The target is 3-dehydroquinate dehydratase from Bacillus cereus: MKKVLLVNGPNLNRLGVREVNVYGKGTLATLEADMKQEAETMGVELECFQSNHEGAIIDRIHEAEDIYEGIILNPGAFTHYSYAIRDAIASISIPVIEVHISNIHQRESFRHESVTAAVCAGQIVGFGFYGYKLALFALMEKLREA

We start from this antibody Fv, numbered sequentially along each chain: VH: QVQLQESGPGLVKPSETLSLTCTVSGFSVDDALLHWVRQAPGKGLEWLGVIGPFFDEIYNTPFTSRLTISVDTSKNQFSLKLSSVTAADTAVYYCARMKDDAFDHWGQGTLVTVSS VL: EIVLTQSPDFQSVTPKEKVTITCRASQSVKKVLHWYQQKPDQSPKLLIKHATTLQSGIPSRFSGSGSGTDFTLTINSLEAEDAATYYCQQTSKMTLTFGQGTKLEIK

Predicted structure:
Amino acid sequence: MKKVLLVNGPNLNRLGVREVNVYGKGTLATLEADMKQEAETMGVELECFQSNHEGAIIDRIHEAEDIYEGIILNPGAFTHYSYAIRDAIASISIPVIEVHISNIHQRESFRHESVTAAVCAGQIVGFGFYGYKLALFALMEKLREA
Amino acid sequence: QVQLQESGPGLVKPSETLSLTCTVSGFSVDDALLHWVRQAPGKGLEWLGVIGPFFDEIYNTPFTSRLTISVDTSKNQFSLKLSSVTAADTAVYYCARMKDDAFDHWGQGTLVTVSS
Amino acid sequence: EIVLTQSPDFQSVTPKEKVTITCRASQSVKKVLHWYQQKPDQSPKLLIKHATTLQSGIPSRFSGSGSGTDFTLTINSLEAEDAATYYCQQTSKMTLTFGQGTKLEIK
Repeated sequence: MKKVLLVNGPNLNRLGVREVNVYGKGTLATLEADMKQEAETMGVELECFQSNHEGAIIDRIHEAEDIYEGIILNPGAFTHYSYAIRDAIASISIPVIEVHISNIHQRESFRHESVTAAVCAGQIVGFGFYGYKLALFALMEKLREA
Repeated sequence: QVQLQESGPGLVKPSETLSLTCTVSGFSVDDALLHWVRQAPGKGLEWLGVIGPFFDEIYNTPFTSRLTISVDTSKNQFSLKLSSVTAADTAVYYCARMKDDAFDHWGQGTLVTVSS
Repeated sequence: EIVLTQSPDFQSVTPKEKVTITCRASQSVKKVLHWYQQKPDQSPKLLIKHATTLQSGIPSRFSGSGSGTDFTLTINSLEAEDAATYYCQQTSKMTLTFGQGTKLEIK
């Protein structure tokens, strides 16, 4: 049975509280439940983790190499400046797919660069919560090819 | 009319927490990226951090362990807290709004002195 | 971190002269570089955004040029009121950074 880890970074525990017009009304709990249901229909065990702490995300990425076949990662704001998370991703052999709820390329210039994307297997942006389902599908196809 | 105004104590003791508030008018704190910048006496501008719509708290590297920026939507304010201050934190503190990548409006600045 | 280095640090200038201030970035910021003027005891004021776009209400004697790593602010006919400190800023990449400043004084 393939196992996948879903990691959400800083402030994603606040989904559904602020910026509802941009990010929708869904909560982190709703996202996780929907994603676990989607994974079950695909025969995949999905585990979920969220942290506001850079070090905790790094440690979980390192641990994931020995437990999971892949990672779906939304690094939050760390996307744009955390070389530590970039290095953590680069140090493991399982694929990571980066996801963003909004289209970061339509926002401020500093959001256009992801320091983590270059070490990920791919990046999906601008599809809301559906982007996470797209990432799961893409990850399963990536793993089938291996 | 867009306006930003800093407020808070002008004197803070070493090792305590510096706390400032920026009150904005002419726009909502929920609709903008809001920055804190400081300037030590006779020195240049130093960017501290940004807060904006959901997922947008970013702090300059030297301040990641000491700095918190927060928003109070009901008062149309955002705030800065800088813990464990020393004399090196003495500066004029500015709040600023970012639009189209640039800081188009700044507060007047408030001098904070860290002294025992 | 992108370091912005301005030249000169200080310049004593005569009214009506042409003044040129440079800003060099340690890596490309494309055109996402801005210029601010700060007069004594005042907040900074945005002059030019995105290297070349003059802001509303700023005199036309100010102009900006450059892209990538090398940028220039030009004051074509200096006026006494232009005595101030000038800062460049990049917002292309986190963390955001300012140049160290260029102080202009009237001779």

Every structure here is computed, and every outcome comes from comparing predicted interfaces rather than from measurement.

Our first variant, VH F55D + VL M94A, is predicted to weaken binding. In the starting design, VH F55 rests against the target's N11, and VL M94 against its F110. Both hydrophobic side chains go at once and the new pose is uncertain, so we cannot blame either mutation alone.

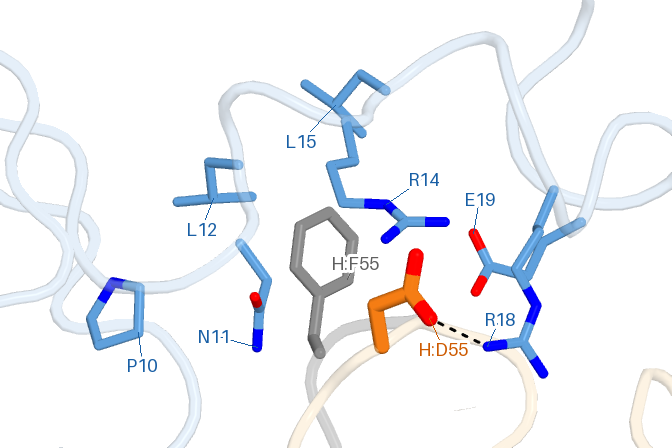
VH F55D near target N11, R14 and R18, with the old side chain gray, the new one orange and target residues blue. Here and below, any dashes link polar atoms that lie close in one sampled model; some don't hold up in repeat predictions, and the text doesn't count them.

With VH F54W, predicted affinity is about unchanged. The phenylalanine lies against target N11, L12, L15, R18, E19 and Y23. Tryptophan touches N11, R14 and R18, and its backbone hydrogen-bonds to N11. New contacts appear elsewhere, but VL K93 loses its salt bridge to target E113, so the changes may cancel. We keep the start.

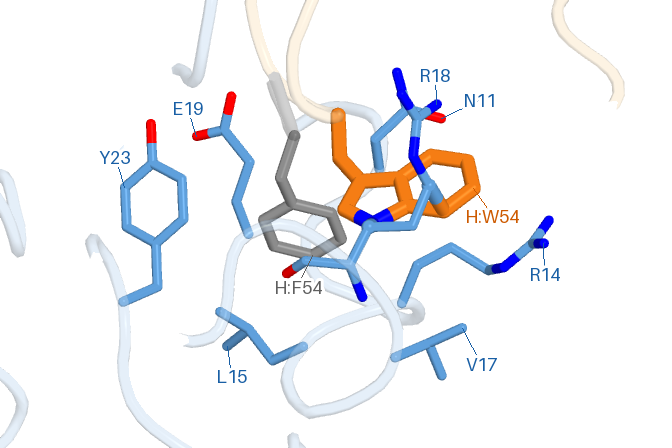
VH F54W beside target N11, R14 and R18.

VH F54E + VL M94A is expected to hurt. It removes both that broadly packed ring and the methionine on target F110. Lost packing is a possible cause, though we have no reliable pose to check it against.

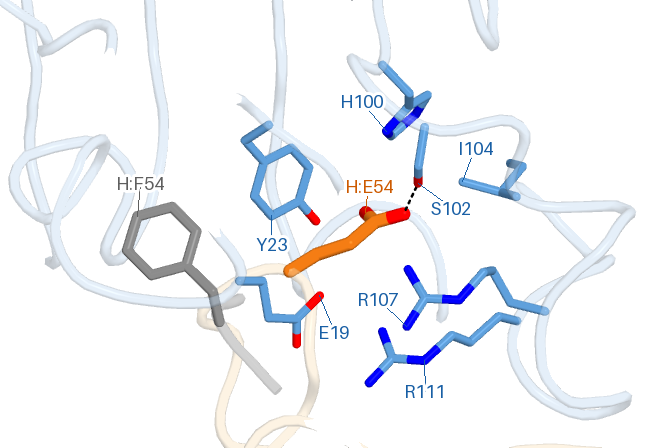
VH F54E with target Y23, S102, R107 and R111.

VL S92T gives a predicted loss. The serine only grazes target S109 and F110, and threonine adds just a methyl group. With the variant's placement uncertain, the contacts do not explain this result.

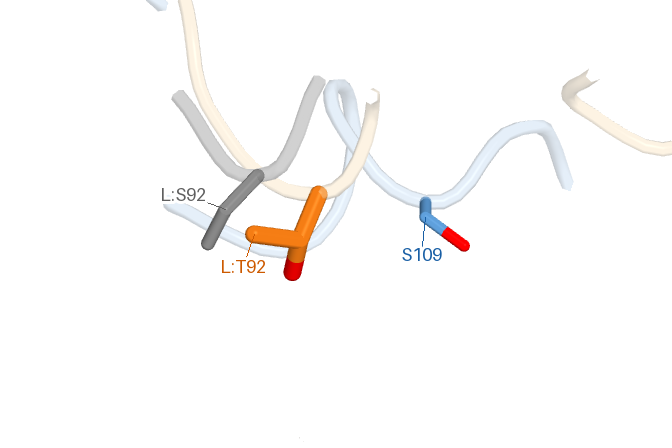
VL S92T next to target S109.

For VH F54E+E57T, predicted affinity decreases. VH E57 makes only faint contact with target N11, A77 and Y81, so VH F54 has more packing to lose. Still, the mutations come together, and neither new side chain can be placed with confidence.

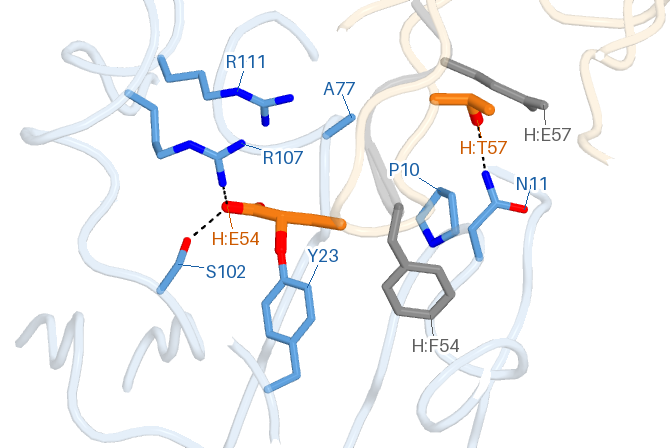
VH F54E+E57T with target N11, A77, S102 and R107.

VH D30F+F55V probably weakens predicted binding. It gives up the salt bridge from VH D30 to target R18 and shrinks the side chain lying on target N11. What the replacements do instead is unclear.

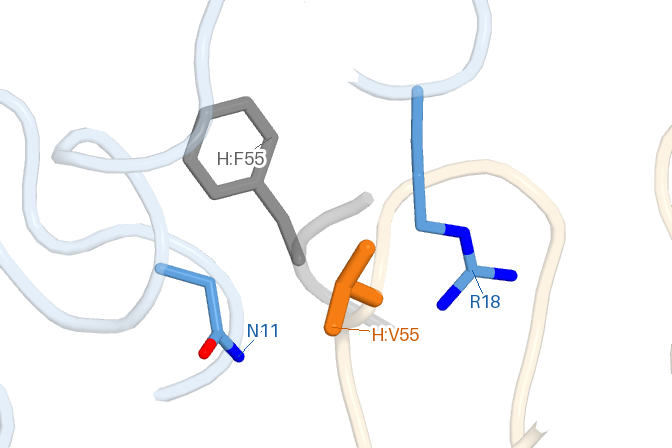
VH F55V near target N11 and R18, with the old binder laid onto the new pose.

VH D101H is expected to reduce affinity. This CDR-H3 aspartate sits against target S109 and hydrogen-bonds to both its side chain and its backbone. A histidine ring may be unable to reproduce that arrangement, although its pose is unresolved.

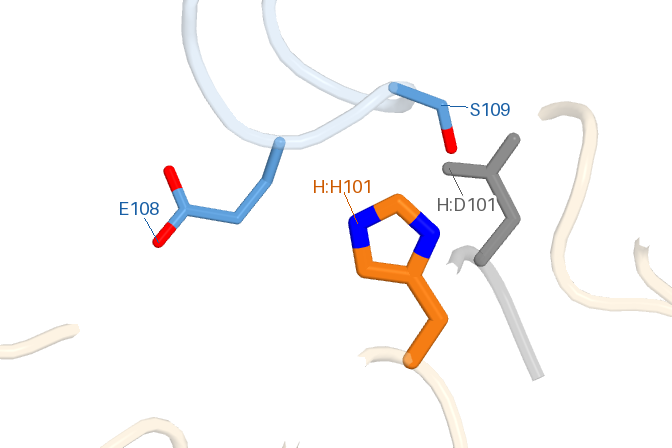
VH D101H beside target E108 and S109.

VL V32H+K93M comes out as a predicted loss. VL V32 touches target S109, while VL K93 forms a salt bridge with target E113. Histidine is bulkier than valine, and methionine has no charge to offer. Either could matter, and no dependable pose separates them.

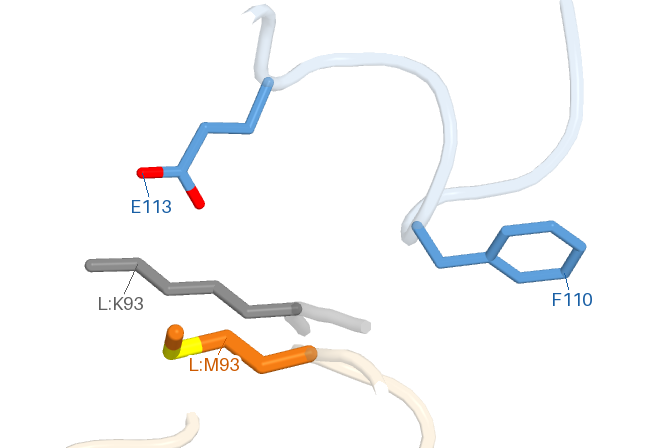
VL K93M with target F110 and E113.

VH D101N is predicted to weaken binding. Asparagine is nearly the size of aspartate, but it is neutral and trades an accepting oxygen for a donor. The pose is uncertain, yet together with the histidine result, this suggests that target S109 favors a carboxylate partner.

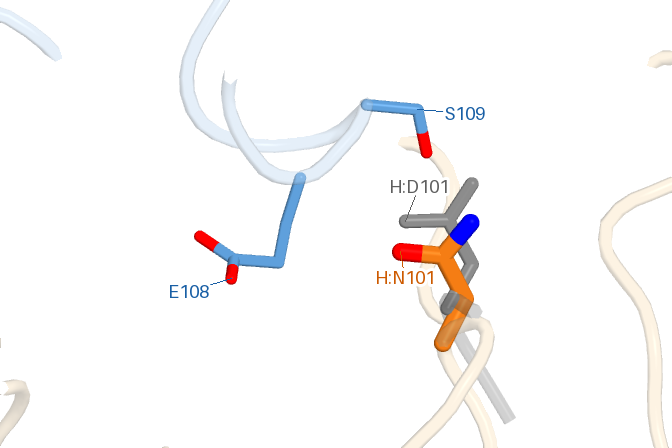
VH D101N beside target E108 and S109.

VH F55G leaves predicted affinity about where it was. Glycine removes the ring that leans on target N11, so that ring seems to contribute little, though we cannot say how this variant sits. The mutation is not carried forward.

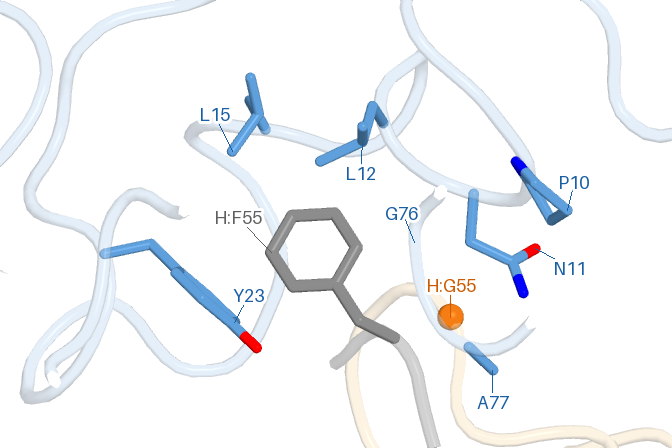
VH F55G near target N11, L12 and Y23.

VL S92F+K93L is expected to hurt. A large ring replaces the serine at the edge of target S109 and F110, and leucine cannot keep the salt bridge to target E113. Without a trustworthy pose, crowding and lost charge both remain possible. The start is still the running best.

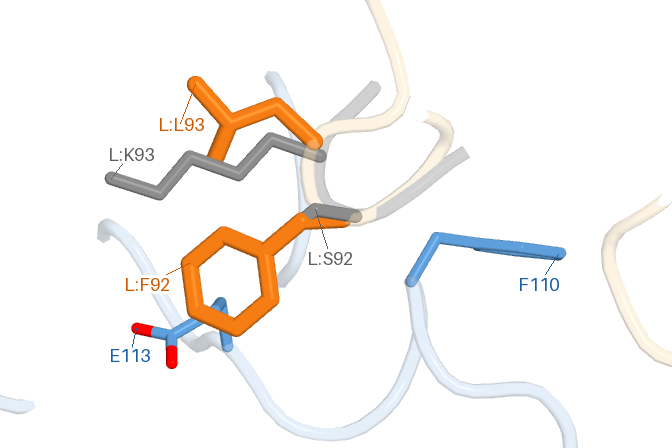
VL S92F+K93L with target F110 and E113.

VH D30S+L33E brings a large predicted gain and becomes the running best. VH S30 gives up the salt bridge to target R18 and only skims E19, V22 and Y23. VH E33 keeps the leucine's packing on target E108 and F110 while adding salt bridges to R107 and R111. Nearby, VH V50 now meets target F110, and VH F54 meets target S102 and R107. Pairing those arginines is a plausible source of the gain, but neither mutation is tested alone.

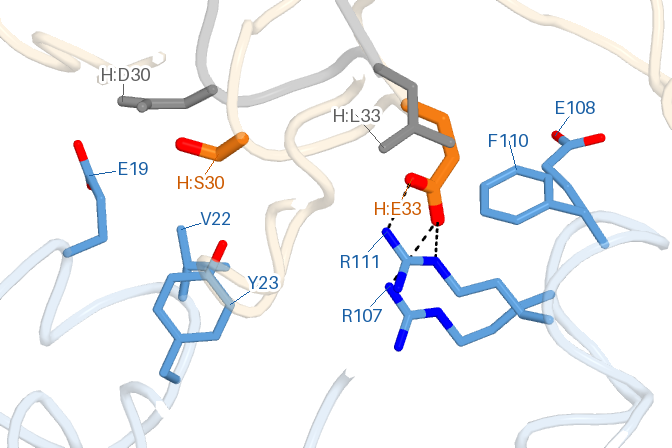
VH D30S+L33E with target E19, Y23, R107, F110 and R111.

On that background, VH F55D+E57T is expected to enhance affinity slightly, and we keep both mutations. In the preceding design, VH F55 lies against target R14, R18 and Y23. Aspartate forms salt bridges with both arginines and retains a backbone hydrogen bond to target N11. VH T57 loses the glutamate's hydrogen bond to N11, while VH V29, G52 and V71 pick up contacts with target R18. That trade may be why the gain is small.

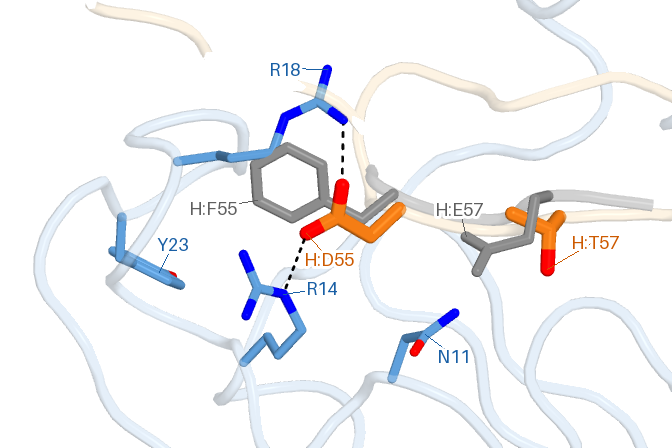
VH F55D+E57T among target N11, R14, R18 and Y23.

With VH F54E, predicted affinity increases, giving a new running best. The ring only packed against target S102 and R107, whereas glutamate hydrogen-bonds to the serine and forms a salt bridge with the arginine. This same mutation appears in losing pairs on the starting design. Its value may depend on its partners and on which target patch the loop faces.

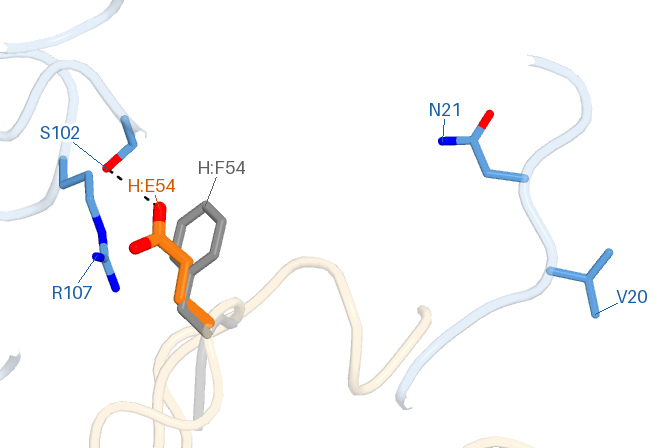
VH F54E beside target S102 and R107.

VL M94A is expected to help slightly and is carried forward. Methionine packs against target F110, while alanine just brushes H80, Y81 and F110. Meanwhile, VH E33 gains packing on target R111, so the smaller residue may let the interface settle. Notice that the earlier losses involving this mutation would have been a poor guide here.

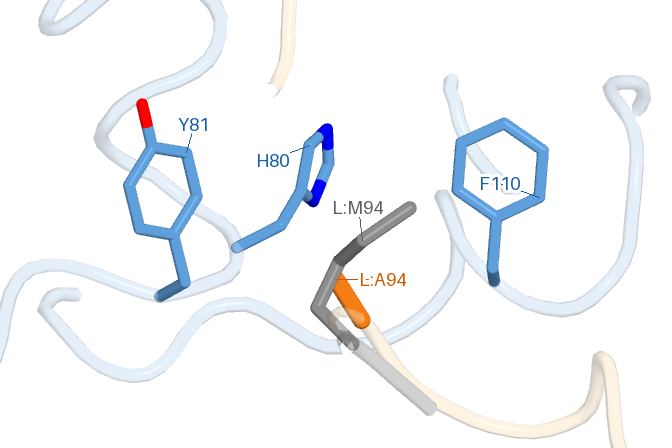
VL M94A near target H80, Y81 and F110.

VL K93R makes no appreciable difference to predicted binding, so lysine stays. Arginine preserves the salt bridge to target E113, packs against it and adds a hydrogen bond to target Y83. Those additions may be offset as VH E33 loses its packing on target R111 and VH P53 its backbone hydrogen bond to target R18.

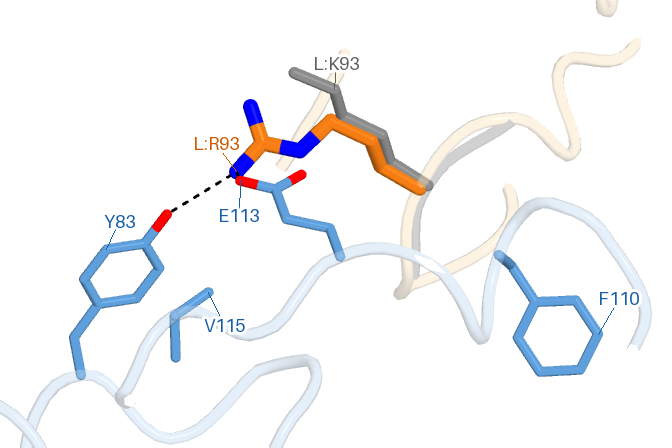
VL K93R with target Y83, F110 and E113.

VH E33D+D55G produces a large predicted loss. The shorter VH D33 still bridges target R107 and R111, but its charge lies close to the negative E108. VH G55 keeps the backbone hydrogen bond to target N11 and loses the salt bridges to R14 and R18. The backbones of VH G52 and P53 also release R18. Repulsion and lost pairing could both contribute.

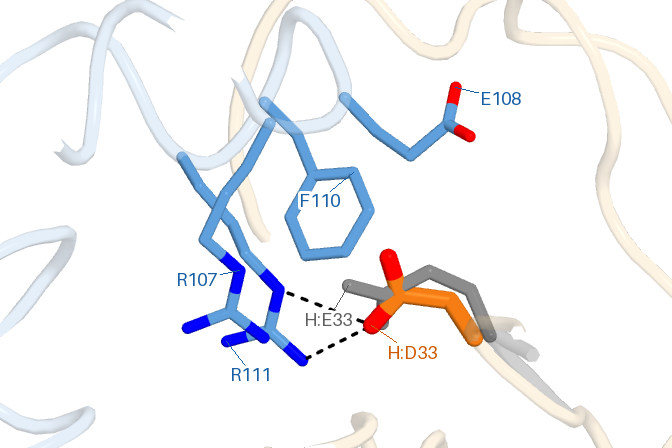
VH E33D among target R107, E108, F110 and R111.

VH D56Y is predicted to weaken binding greatly. The aspartate forms salt bridges with target R107 and R111. Tyrosine exchanges these for packing on target G76, A77 and H80, with hydrogen bonds to H80 and the G76 backbone. VH E54 gains a salt bridge to target K25, but VH E33 loses its own to R107. The new contacts apparently cannot replace charge pairing at the arginines.

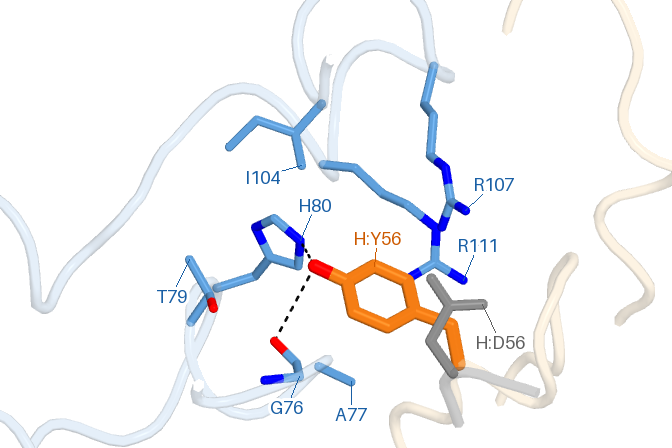
VH D56Y with target G76, A77, H80, R107 and R111.

With VH E33M+D56Q, predicted affinity decreases sharply. Both acids pair with target R107 and R111, and both replacements are neutral. No reliable pose emerges, but the result fits a need for negative charge at this patch.

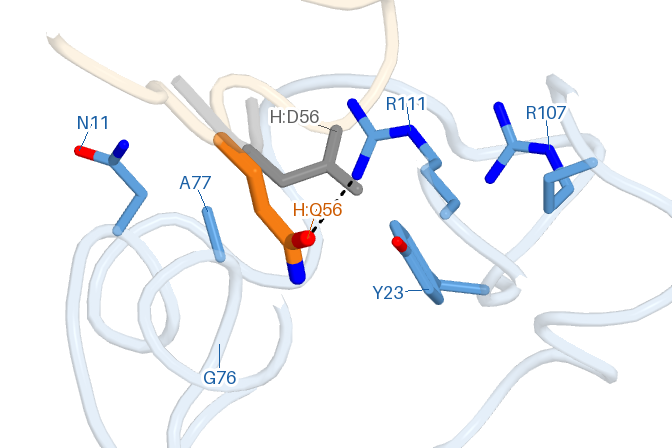
VH D56Q near target A77, R107 and R111.

The overall best carries VH D30S+L33E+F54E+F55D+E57T and VL M94A, with a confidently modelled interface and a large predicted gain over the start: VH: QVQLQESGPGLVKPSETLSLTCTVSGFSVSDAELHWVRQAPGKGLEWLGVIGPEDDTIYNTPFTSRLTISVDTSKNQFSLKLSSVTAADTAVYYCARMKDDAFDHWGQGTLVTVSS VL: EIVLTQSPDFQSVTPKEKVTITCRASQSVKKVLHWYQQKPDQSPKLLIKHATTLQSGIPSRFSGSGSGTDFTLTINSLEAEDAATYYCQQTSKATLTFGQGTKLEIK

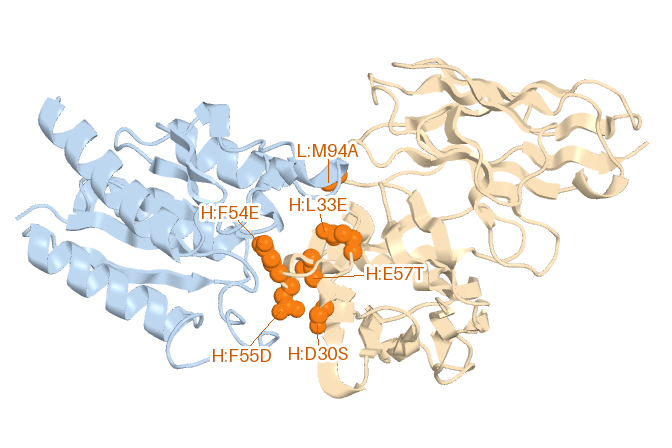
The final complex, with the target pale blue, the binder pale orange and side chains that differ from the start as orange spheres.

So what does this target want? The predictions favor acidic side chains facing its arginines. VH E33 and D56 pair with target R107 and R111, VH E54 with target R107 and S102, and VH D55 with target R14 and R18. The acids at VH 54 and 55 show their benefit only in designs already carrying VH D30S+L33E.

Around target F110, the modelled interface is hydrophobic, built from VH V50, I58 and M98 and VL L96, with a small residue slightly preferred at VL 94. The predictions also favor aspartate at VH 101 for target S109, and lysine or arginine at VL 93 for target E113.

They argue against replacing the carboxylates at VH 56 or 101, enlarging VL S92, or shortening VH E33 while removing the acid at VH 55. Extra aromatic bulk brings no predicted gain in these variants, so the priority is well-placed negative charge.